A glutamate sits on a strand of this bacterial NAD(P)-binding domain-containing protein, with an arginine nearby and glutamine-bearing loops beyond. The starting binder, a 125-residue nanobody, meets it with a salt bridge from a lysine in CDR1, the first of its three binding loops. All structures and binding changes here are computed predictions rather than laboratory observations.

Target sequence: MKNILFIGASGFVGSAILKEALERGHSVTALIRDPAKLTIRHPNLNAVSGNASSADEITCTAKGMDVVISAYNPGWKNPNIYQEILATYPAIIAGTKRAGVGRLLVVGGAGSLNVTPGRSLIESGQIPASLLPGVKGQAEVYSRLLIPEKKLDWVFFSPSAELFSGKRTGNFRLGKDDLIVDGQGQSRISVQDYAAAMIDEMEHPAHHRERFTAGY

Starting nanobody: EVQLLESGGGLVQPGGSLRLSCAASGFYLFLKHMSWVRQAPGKGPEWVSGIGGLGSKTYYARSVKGRFTISRDNSKNTLYLQMNSLRAEDTAVYYCARANYDNKDGSNVNGFDYRGQGTLVTVSS

Folding the sequences together gives this model.
Amino acid sequence: MKNILFIGASGFVGSAILKEALERGHSVTALIRDPAKLTIRHPNLNAVSGNASSADEITCTAKGMDVVISAYNPGWKNPNIYQEILATYPAIIAGTKRAGVGRLLVVGGAGSLNVTPGRSLIESGQIPASLLPGVKGQAEVYSRLLIPEKKLDWVFFSPSAELFSGKRTGNFRLGKDDLIVDGQGQSRISVQDYAAAMIDEMEHPAHHRERFTAGY
Amino acid sequence: EVQLLESGGGLVQPGGSLRLSCAASGFYLFLKHMSWVRQAPGKGPEWVSGIGGLGSKTYYARSVKGRFTISRDNSKNTLYLQMNSLRAEDTAVYYCARANYDNKDGSNVNGFDYRGQGTLVTVSS
Repeated sequence: MKNILFIGASGFVGSAILKEALERGHSVTALIRDPAKLTIRHPNLNAVSGNASSADEITCTAKGMDVVISAYNPGWKNPNIYQEILATYPAIIAGTKRAGVGRLLVVGGAGSLNVTPGRSLIESGQIPASLLPGVKGQAEVYSRLLIPEKKLDWVFFSPSAELFSGKRTGNFRLGKDDLIVDGQGQSRISVQDYAAAMIDEMEHPAHHRERFTAGY
Repeated sequence: EVQLLESGGGLVQPGGSLRLSCAASGFYLFLKHMSWVRQAPGKGPEWVSGIGGLGSKTYYARSVKGRFTISRDNSKNTLYLQMNSLRAEDTAVYYCARANYDNKDGSNVNGFDYRGQGTLVTVSS
């Protein structure tokens, strides 16, 4: 059983990962600006009010934890999403390291996954302009913040292009840097299966300072 | 709220051309397999054409292949159907439709979770 500091637990992806972790019997401390937004009740869940952009607050709450999991996203409708992603992830990384926690798992984005050799989903031009600031922000967390980070055992877990609310089936493919696409041109995974894959990686590390992906 | 709004229908002579548009809101077209379905007066729905979610892979019913072209503009979240060499038997209400996950090639007319109100195409001399 692991002691987890969880950032971003109240969002769509974060709440699915939280449910999976608690169902498997892990202990979770959720760092959240407004604990009232966390509707899940569980004896192994402790919600703590805090600011994910503060490396000091992350350091204090992460001490003694086995792992930090971040599903931080300031909101897709936030006009400052790009800036806030890139202001917050340095604090998450620094706070994790200062607390002496060696393992960081990040909910990644699909934007930096290749759709053809040498060409990312962002570069393909297929992503609508309204989504680009958040997609680019998360891609830059990978390229600018995580890739150069050599003192932390991080994972950047990119979803498929579409995360949807569905079922926990246990039936999905794993990959590295290439977008997983089925024969009909769809790139999809349920948020429940994505959550299962994230907690599988946390329990049995197969990736070290690298990105992986999942899809059907 | 998912909405699909078709436009571009009208009256055209045989051999003529029309371009249909479908403006999508409430979701992103690039994530979904989309199709055009038509319904002639007194007949059941007939699948016409489909386009894959992330690829450029396109599909056509035999009756329209070579004459119709499906496309989309992800920046405008809009699906198109270019119809050339129109015939009287192409007269129908045309709908754009979003395939559910289980409608893998888009050809199952019962495998759509949303469709629009339709736009009427009349091919008549």

Residues are numbered sequentially along each chain, not by an antibody scheme. Every mutation is in the nanobody, and each design is built on and compared with the template, the best design so far.

## Design 1: Tyr28Ile and Gly55Asn

The nanobody's Tyr28, in CDR1, rests against the target's Pro128 and Leu131, while Gly55 in CDR2 has no steady partner. What do Tyr28Ile and Gly55Asn do together?

Result: Computed binding goes down, and the nanobody can no longer be placed reliably. Losing the aromatic ring may matter, but either mutation could be responsible.

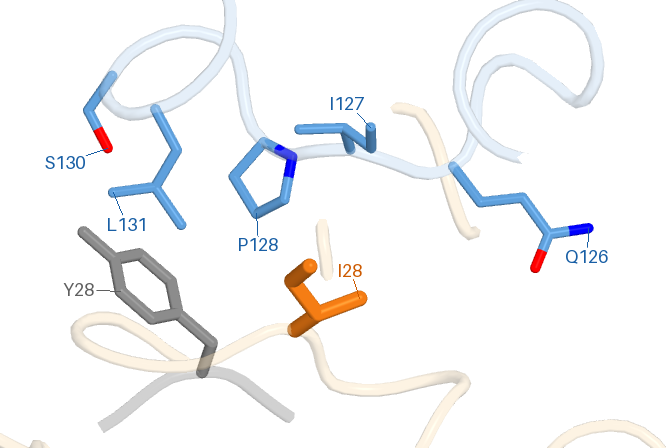
Tyr28Ile beside target Pro128 and Leu131, with the old side chain gray, the new one orange and target residues blue. Here and below, any dashes link polar atoms that lie close in one sampled model; the description keeps to bonds found in a majority of the models.

## Design 2: Tyr28Asn and Phe30His

Phe30 joins Tyr28 in covering the target's Pro128. How does CDR1 fare with Tyr28Asn and Phe30His?

Result: This is a far poorer predicted binder, with no dependable bound structure. Proline and leucine offer a largely nonpolar surface, which probably suits the original rings better than these more polar side chains.

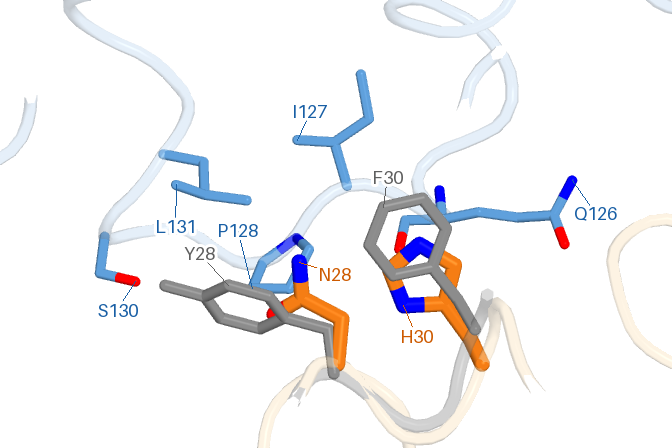
Tyr28Asn and Phe30His, overlaid on the template's pose, near target Pro128 and Leu131.

## Design 3: Leu54Ile

Leu54 in CDR2 touches the target's Ser187 and shares a backbone hydrogen bond with its Gly185. What happens when Leu54Ile moves the side chain's branch closer to the backbone?

Result: Computed binding goes up sharply, and this becomes the template. Ile54 keeps the hydrogen bond and now nestles against the target's Leu121, Leu179 and Val181. Leucine and isoleucine are the same size, so the gain likely comes from a shape that fits this hydrophobic cluster.

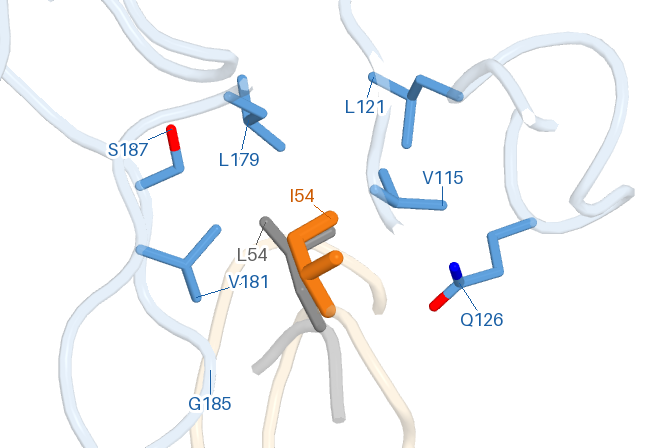
Leu54Ile among target Leu121, Leu179, Val181, Gly185 and Ser187.

## Design 4: Gly53Arg

Next door, Gly53 forms a backbone hydrogen bond with the target's Gln184. What is the effect of Gly53Arg?

Result: Computed binding drops steeply, and the nanobody's position becomes uncertain. A long, charged side chain is probably hard to accommodate where the two backbones meet.

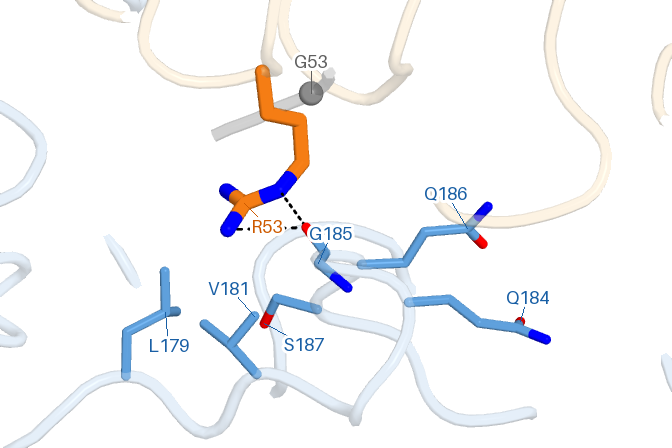
Gly53Arg near target Val181, Gln184, Gly185 and Gln186.

## Design 5: Phe30Tyr and Ile54Thr

In the template, Phe30 lies against the target's Gln126 and Pro128, and Ile54 sits in the hydrophobic cluster. What if Phe30Tyr and Ile54Thr put a hydroxyl at each position?

Result: The pair makes a much poorer predicted binder, without a trustworthy pose. Threonine keeps isoleucine's branching but would bring a polar group to nonpolar neighbors. That is a plausible cost, though Tyr30 may contribute too.

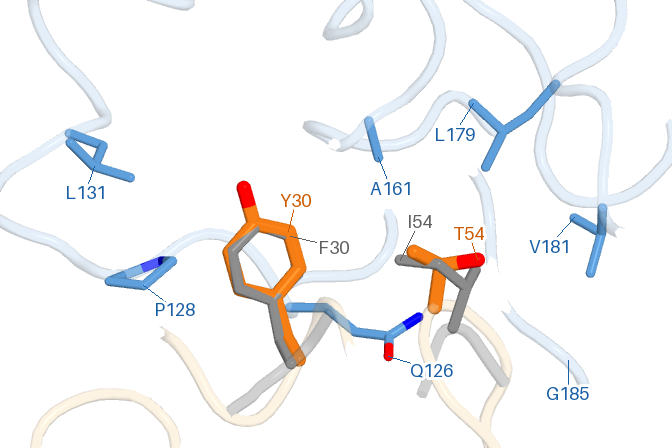
Phe30Tyr and Ile54Thr with target Gln126, Pro128, Leu179 and Val181.

## Design 6: Ser56Asn

Ser56 in CDR2 only grazes the target's Gln126. How does the larger amide of Ser56Asn compare?

Result: Computed binding goes down. Asn56 makes no more of that contact, and although Ile54 picks up the target's Val115, the nanobody's Gly53 and Lys104 both lose their hydrogen bonds to target Gln184. Those indirect losses may explain the decline.

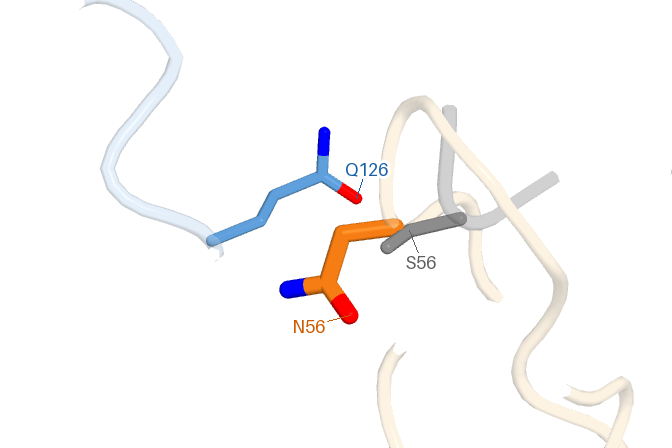
Ser56Asn next to target Gln126.

## Design 7: Gly55Leu

The backbone of Gly55 now hydrogen-bonds to the target's Gln126. What does adding a side chain with Gly55Leu do?

Result: Computed binding is about the same, so the template stays. Leu55 brushes the target's Thr116, and the nanobody's Ser56 takes over bonding to Gln126. Ile54 trades target Leu121 for Ser187, while Gly53 loses its bond to target Gln184. The rearrangements appear to balance out.

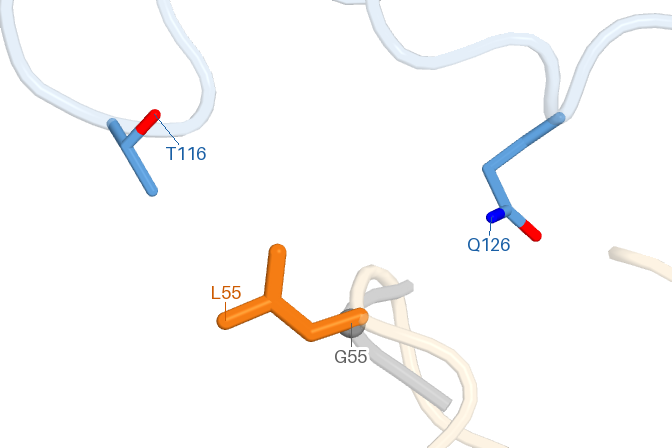
Gly55Leu with target Thr116 and Gln126.

## Design 8: Tyr28His and Ile54Glu

Tyr28 leans on the target's Leu131, and Ile54 on its Leu121, Leu179 and Val181. Where do Tyr28His and Ile54Glu take the design?

Result: Computed binding falls a long way, and no convincing complex emerges. Burying a carboxylate among hydrocarbon side chains is usually costly, making Glu54 the likelier cause, although His28 is not tested separately.

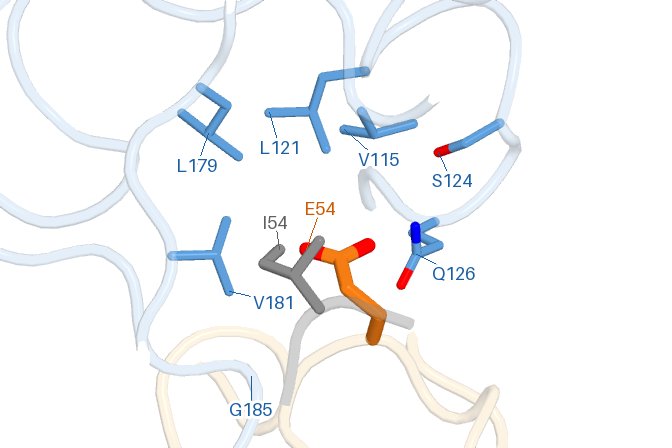
Ile54Glu, overlaid on the template's pose, among target Leu121, Leu179 and Val181.

## Design 9: Gly53Ala and Gly106Ile

Two nanobody glycines lie near the target's Gln184: Gly53 bonds to its backbone, and Gly106 in CDR3 just reaches it. What follows from Gly53Ala and Gly106Ile?

Result: This is a better predicted binder, and both mutations enter the template. Ala53 keeps the backbone bond and adds contact with the target's Gly185 and Gln186, while the backbone of nanobody Tyr101 gains a hydrogen bond to Gln186. Ile106 remains at the fringe. A methyl group seems to fit at position 53, but the gain belongs to the pair.

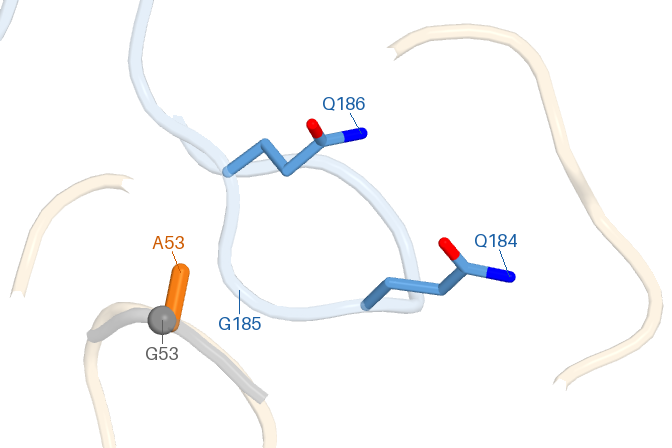
Gly53Ala alongside target Gln184, Gly185 and Gln186.

## Design 10: His33Val and Ala99Asn

His33 in CDR1 makes only glancing contact with the target's Gln184, and Ala99 in CDR3 has no lasting contact with the target. How do His33Val and Ala99Asn perform?

Result: Computed binding goes up, and both are carried forward. Val33 settles against the target's Gln184 and Gln186, and Tyr101 now presses on Gln186 too. The compact valine may let this loop sit closer. Asn99 still has no steady target partner, though it could act by shaping CDR3.

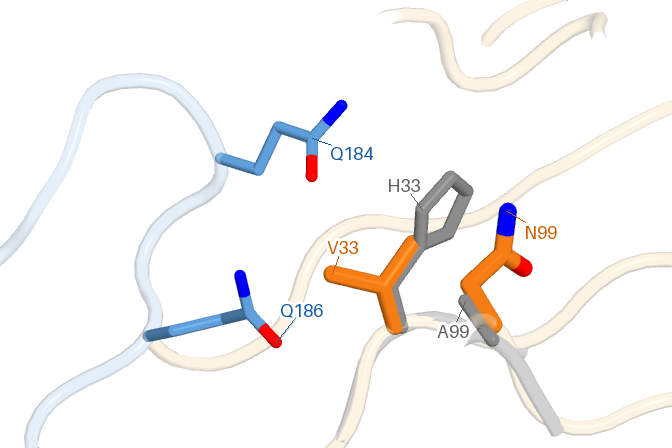
His33Val and Ala99Asn with target Gln184 and Gln186.

## Design 11: Tyr28Val

Tyr28 still reaches Leu131 on a target helix. What does Tyr28Val do on its own?

Result: The design is a poorer predicted binder. Val28 touches the target's Pro128 instead, and Phe30 gains contact with its Ile127. The nanobody's framework residue Ser75 also loses a hydrogen bond to the backbone of target Ala129. Valine is nonpolar but probably lacks the reach of the ring.

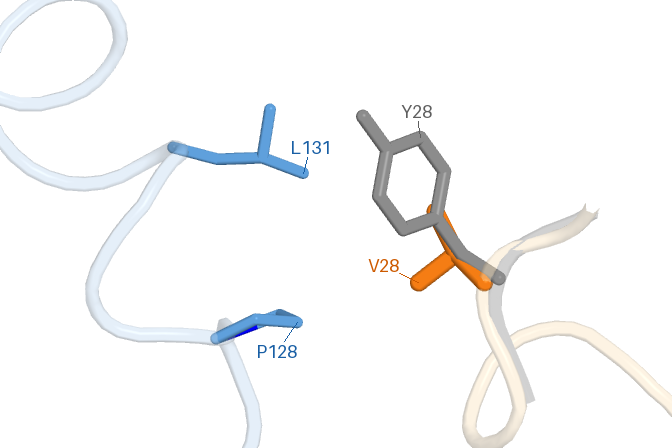
Tyr28Val near target Pro128 and Leu131.

## Design 12: Ile54Ser

Ile54 now contacts the target's Val115, Leu121, Leu179 and Gly185, with a backbone bond to the last. How does the interface respond to Ile54Ser?

Result: Computed binding goes down sharply. Ser54 only skims the target's Gln126 and Gly185, giving up both the hydrophobic contacts and the backbone bond. Ser75 also loses its bond to target Ala129. This single mutation supports the idea that position 54 needs nonpolar bulk.

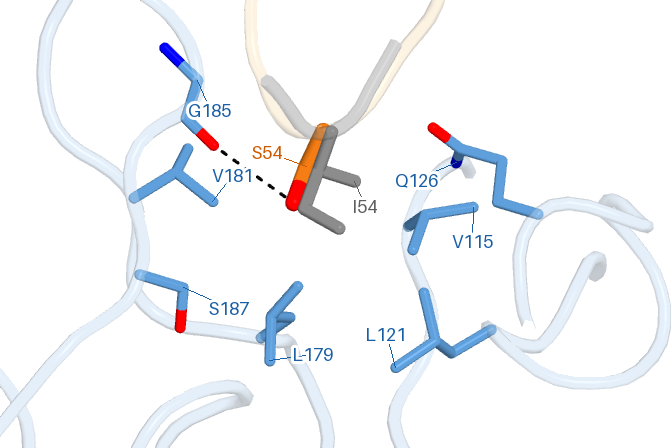
Ile54Ser with target Val115, Leu121, Gln126, Leu179 and Gly185.

## Design 13: Ala53Gln and Asn103Gln

Ala53 lies along the target's Gln184, Gly185 and Gln186, while Asn103 in CDR3 lightly touches Gln184. What happens when Ala53Gln and Asn103Gln lengthen both side chains?

Result: A far poorer predicted binder emerges, despite several new contacts. Gln53 hydrogen-bonds to the target's Glu162 and to the backbone of its Gly185 and Ser187, while Gln103 has no steady partner. However, the nanobody's Ile54, Gly55 and Ser75 all lose their hydrogen bonds to the target. Making room for Gln53 may pull CDR2 out of alignment.

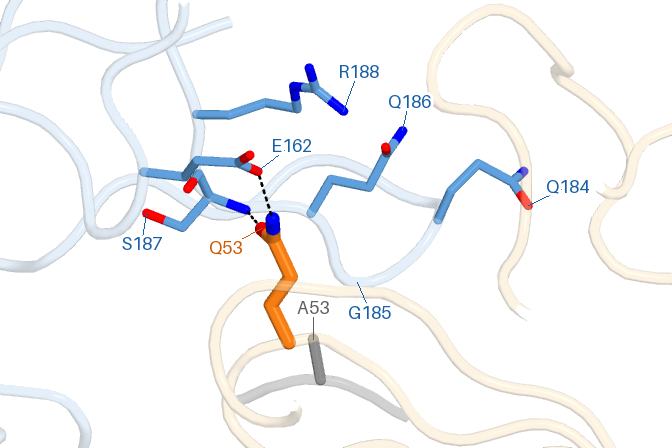
Ala53Gln among target Glu162, Gly185, Gln186 and Ser187.

## Design 14: Leu31Asp and Tyr101Phe

Leu31 in CDR1 covers the target's Ala161 and Glu162. Tyr101 in CDR3 rests on the target's Gln186 and Arg188, bonding to Gln186 through its own backbone. What do Leu31Asp and Tyr101Phe change?

Result: Computed binding drops heavily, and the pose shifts. Asp31 puts a negative charge beside Glu162, Phe101 leaves Gln186 to lie against target Phe164 and Arg188, and Ala53 switches its backbone bond from target Gln184 to Gly185. Charge repulsion is a likely contributor, but the two mutations cannot be separated.

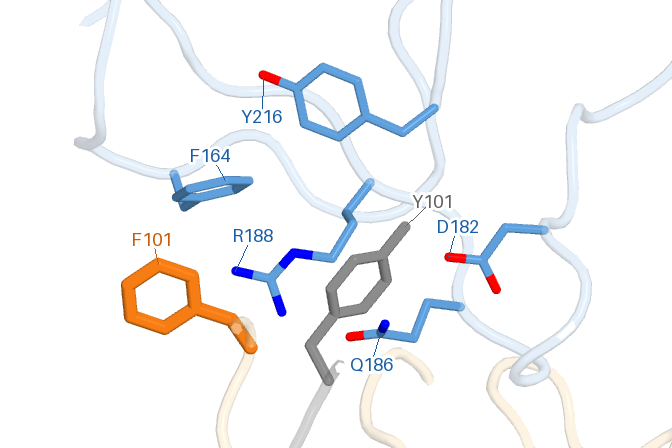
Tyr101Phe with target Phe164, Gln186 and Arg188.

## Design 15: Gly55Leu and Tyr101Asp

Gly55 bonds to the target's Gln126, and Tyr101 spans its Gln186 and Arg188. How does Gly55Leu combine with Tyr101Asp?

Result: Computed binding holds roughly level, and neither mutation is kept. Asp101 retains the backbone bond to Gln186 and forms a salt bridge with Arg188, but it also approaches the target's negative Glu162, so attraction and repulsion may cancel. Leu55 makes only faint contacts, Ser56 again bonds to Gln126, and Ile54 loses touch with target Val115.

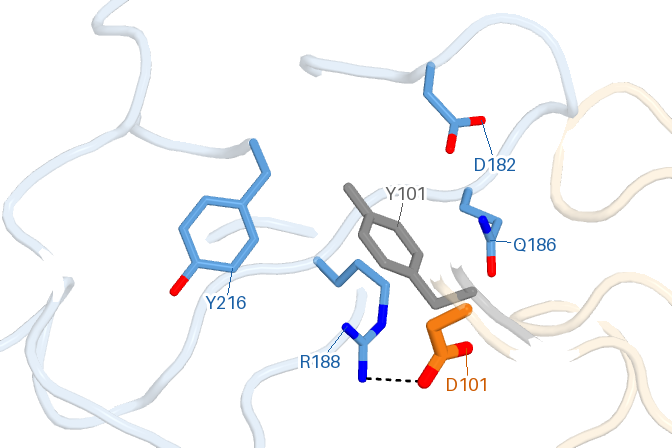
Tyr101Asp near target Asp182, Gln186 and Arg188.

## Design 16: Tyr59Leu

Tyr59 in CDR2 sits just within reach of the target's Gly183. What comes of Tyr59Leu?

Result: Predicted binding is essentially unchanged, and the template stands. Leu59 makes no consistent contact with the target, suggesting that the ring contributes little to the interface.

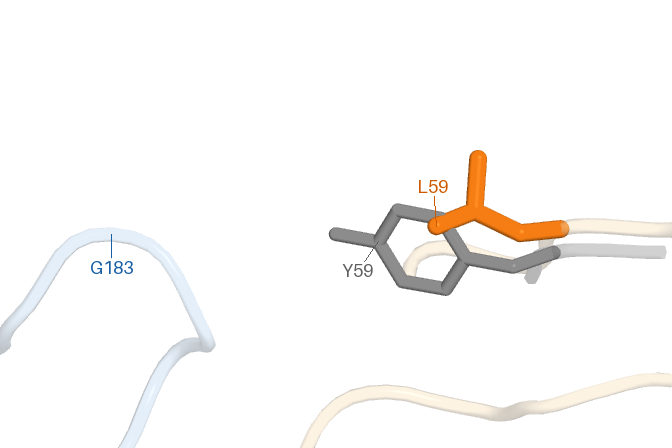
Tyr59Leu and target Gly183.

## Design 17: Ala53Gly and Tyr101Asp

Ala53 touches the target's Gly185 and Gln186, and Tyr101 its Gln186 and Arg188. What happens with Ala53Gly and Tyr101Asp together?

Result: The design is about as good a predicted binder as the template, which is retained. Gly53 gives up alanine's packing but keeps the backbone bond to target Gln184, and Ile54 loses target Val115. Asp101 again pairs with Arg188 while lying close to target Glu162. The methyl at position 53 therefore looks dispensable, at least alongside Asp101.

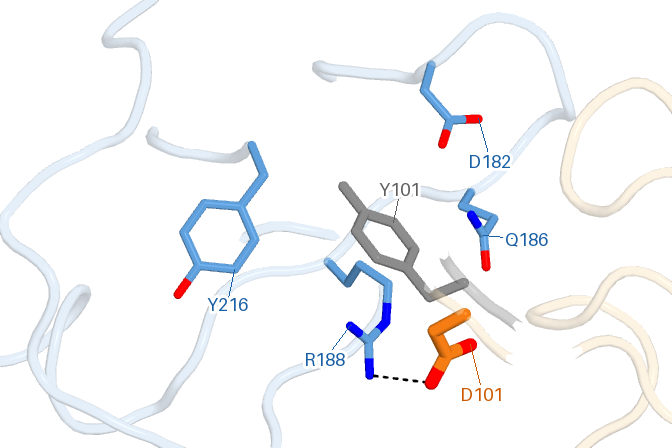
Tyr101Asp with target Gln186, Arg188 and Tyr216.

## What the predictions favor

The best overall is design 10, a far better predicted binder than the start, with a confidently modelled interface. It carries His33Val, Gly53Ala, Leu54Ile, Ala99Asn and Gly106Ile.

Final nanobody: EVQLLESGGGLVQPGGSLRLSCAASGFYLFLKVMSWVRQAPGKGPEWVSGIGAIGSKTYYARSVKGRFTISRDNSKNTLYLQMNSLRAEDTAVYYCARNNYDNKDISNVNGFDYRGQGTLVTVSS

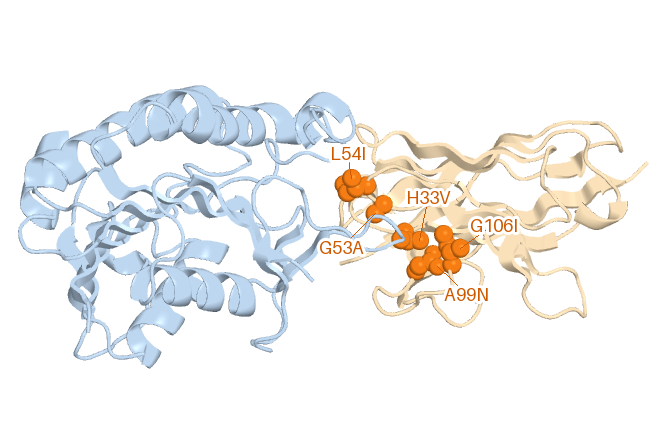
The whole final complex, with the target pale blue, the nanobody pale orange and side chains that differ from the start as orange spheres.

The clearest preference is for isoleucine at nanobody position 54, set against the target's Val115, Leu121 and Leu179 and bonded to the backbone of Gly185. Leucine is much poorer there in the predictions, as is every design with a polar or charged replacement. Position 53 is best kept small, as alanine or glycine, with its backbone bond to target Gln184 intact.

In CDR1, the predictions favor keeping Tyr28 and Phe30 over the target's Leu131 and Pro128, and nonpolar Leu31 beside its Glu162, although only position 28 is tested alone. Lys32, never varied, supplies the salt bridge to Glu162. Compact Val33, introduced as part of a pair, lies against target Gln184 and Gln186.

There is more freedom at nanobody positions 55 and 59, which accept leucine, and at 101, where tyrosine and aspartate both preserve the backbone bond to target Gln186. The predictions argue against polar groups in the hydrophobic cluster, long side chains at 53, asparagine at 56, loss of the tyrosine at 28 and, more tentatively, a negative charge at 31. They favor a binder that covers the target's nonpolar patches while keeping its backbone hydrogen bonds to the loop from Gln184 to Gln186.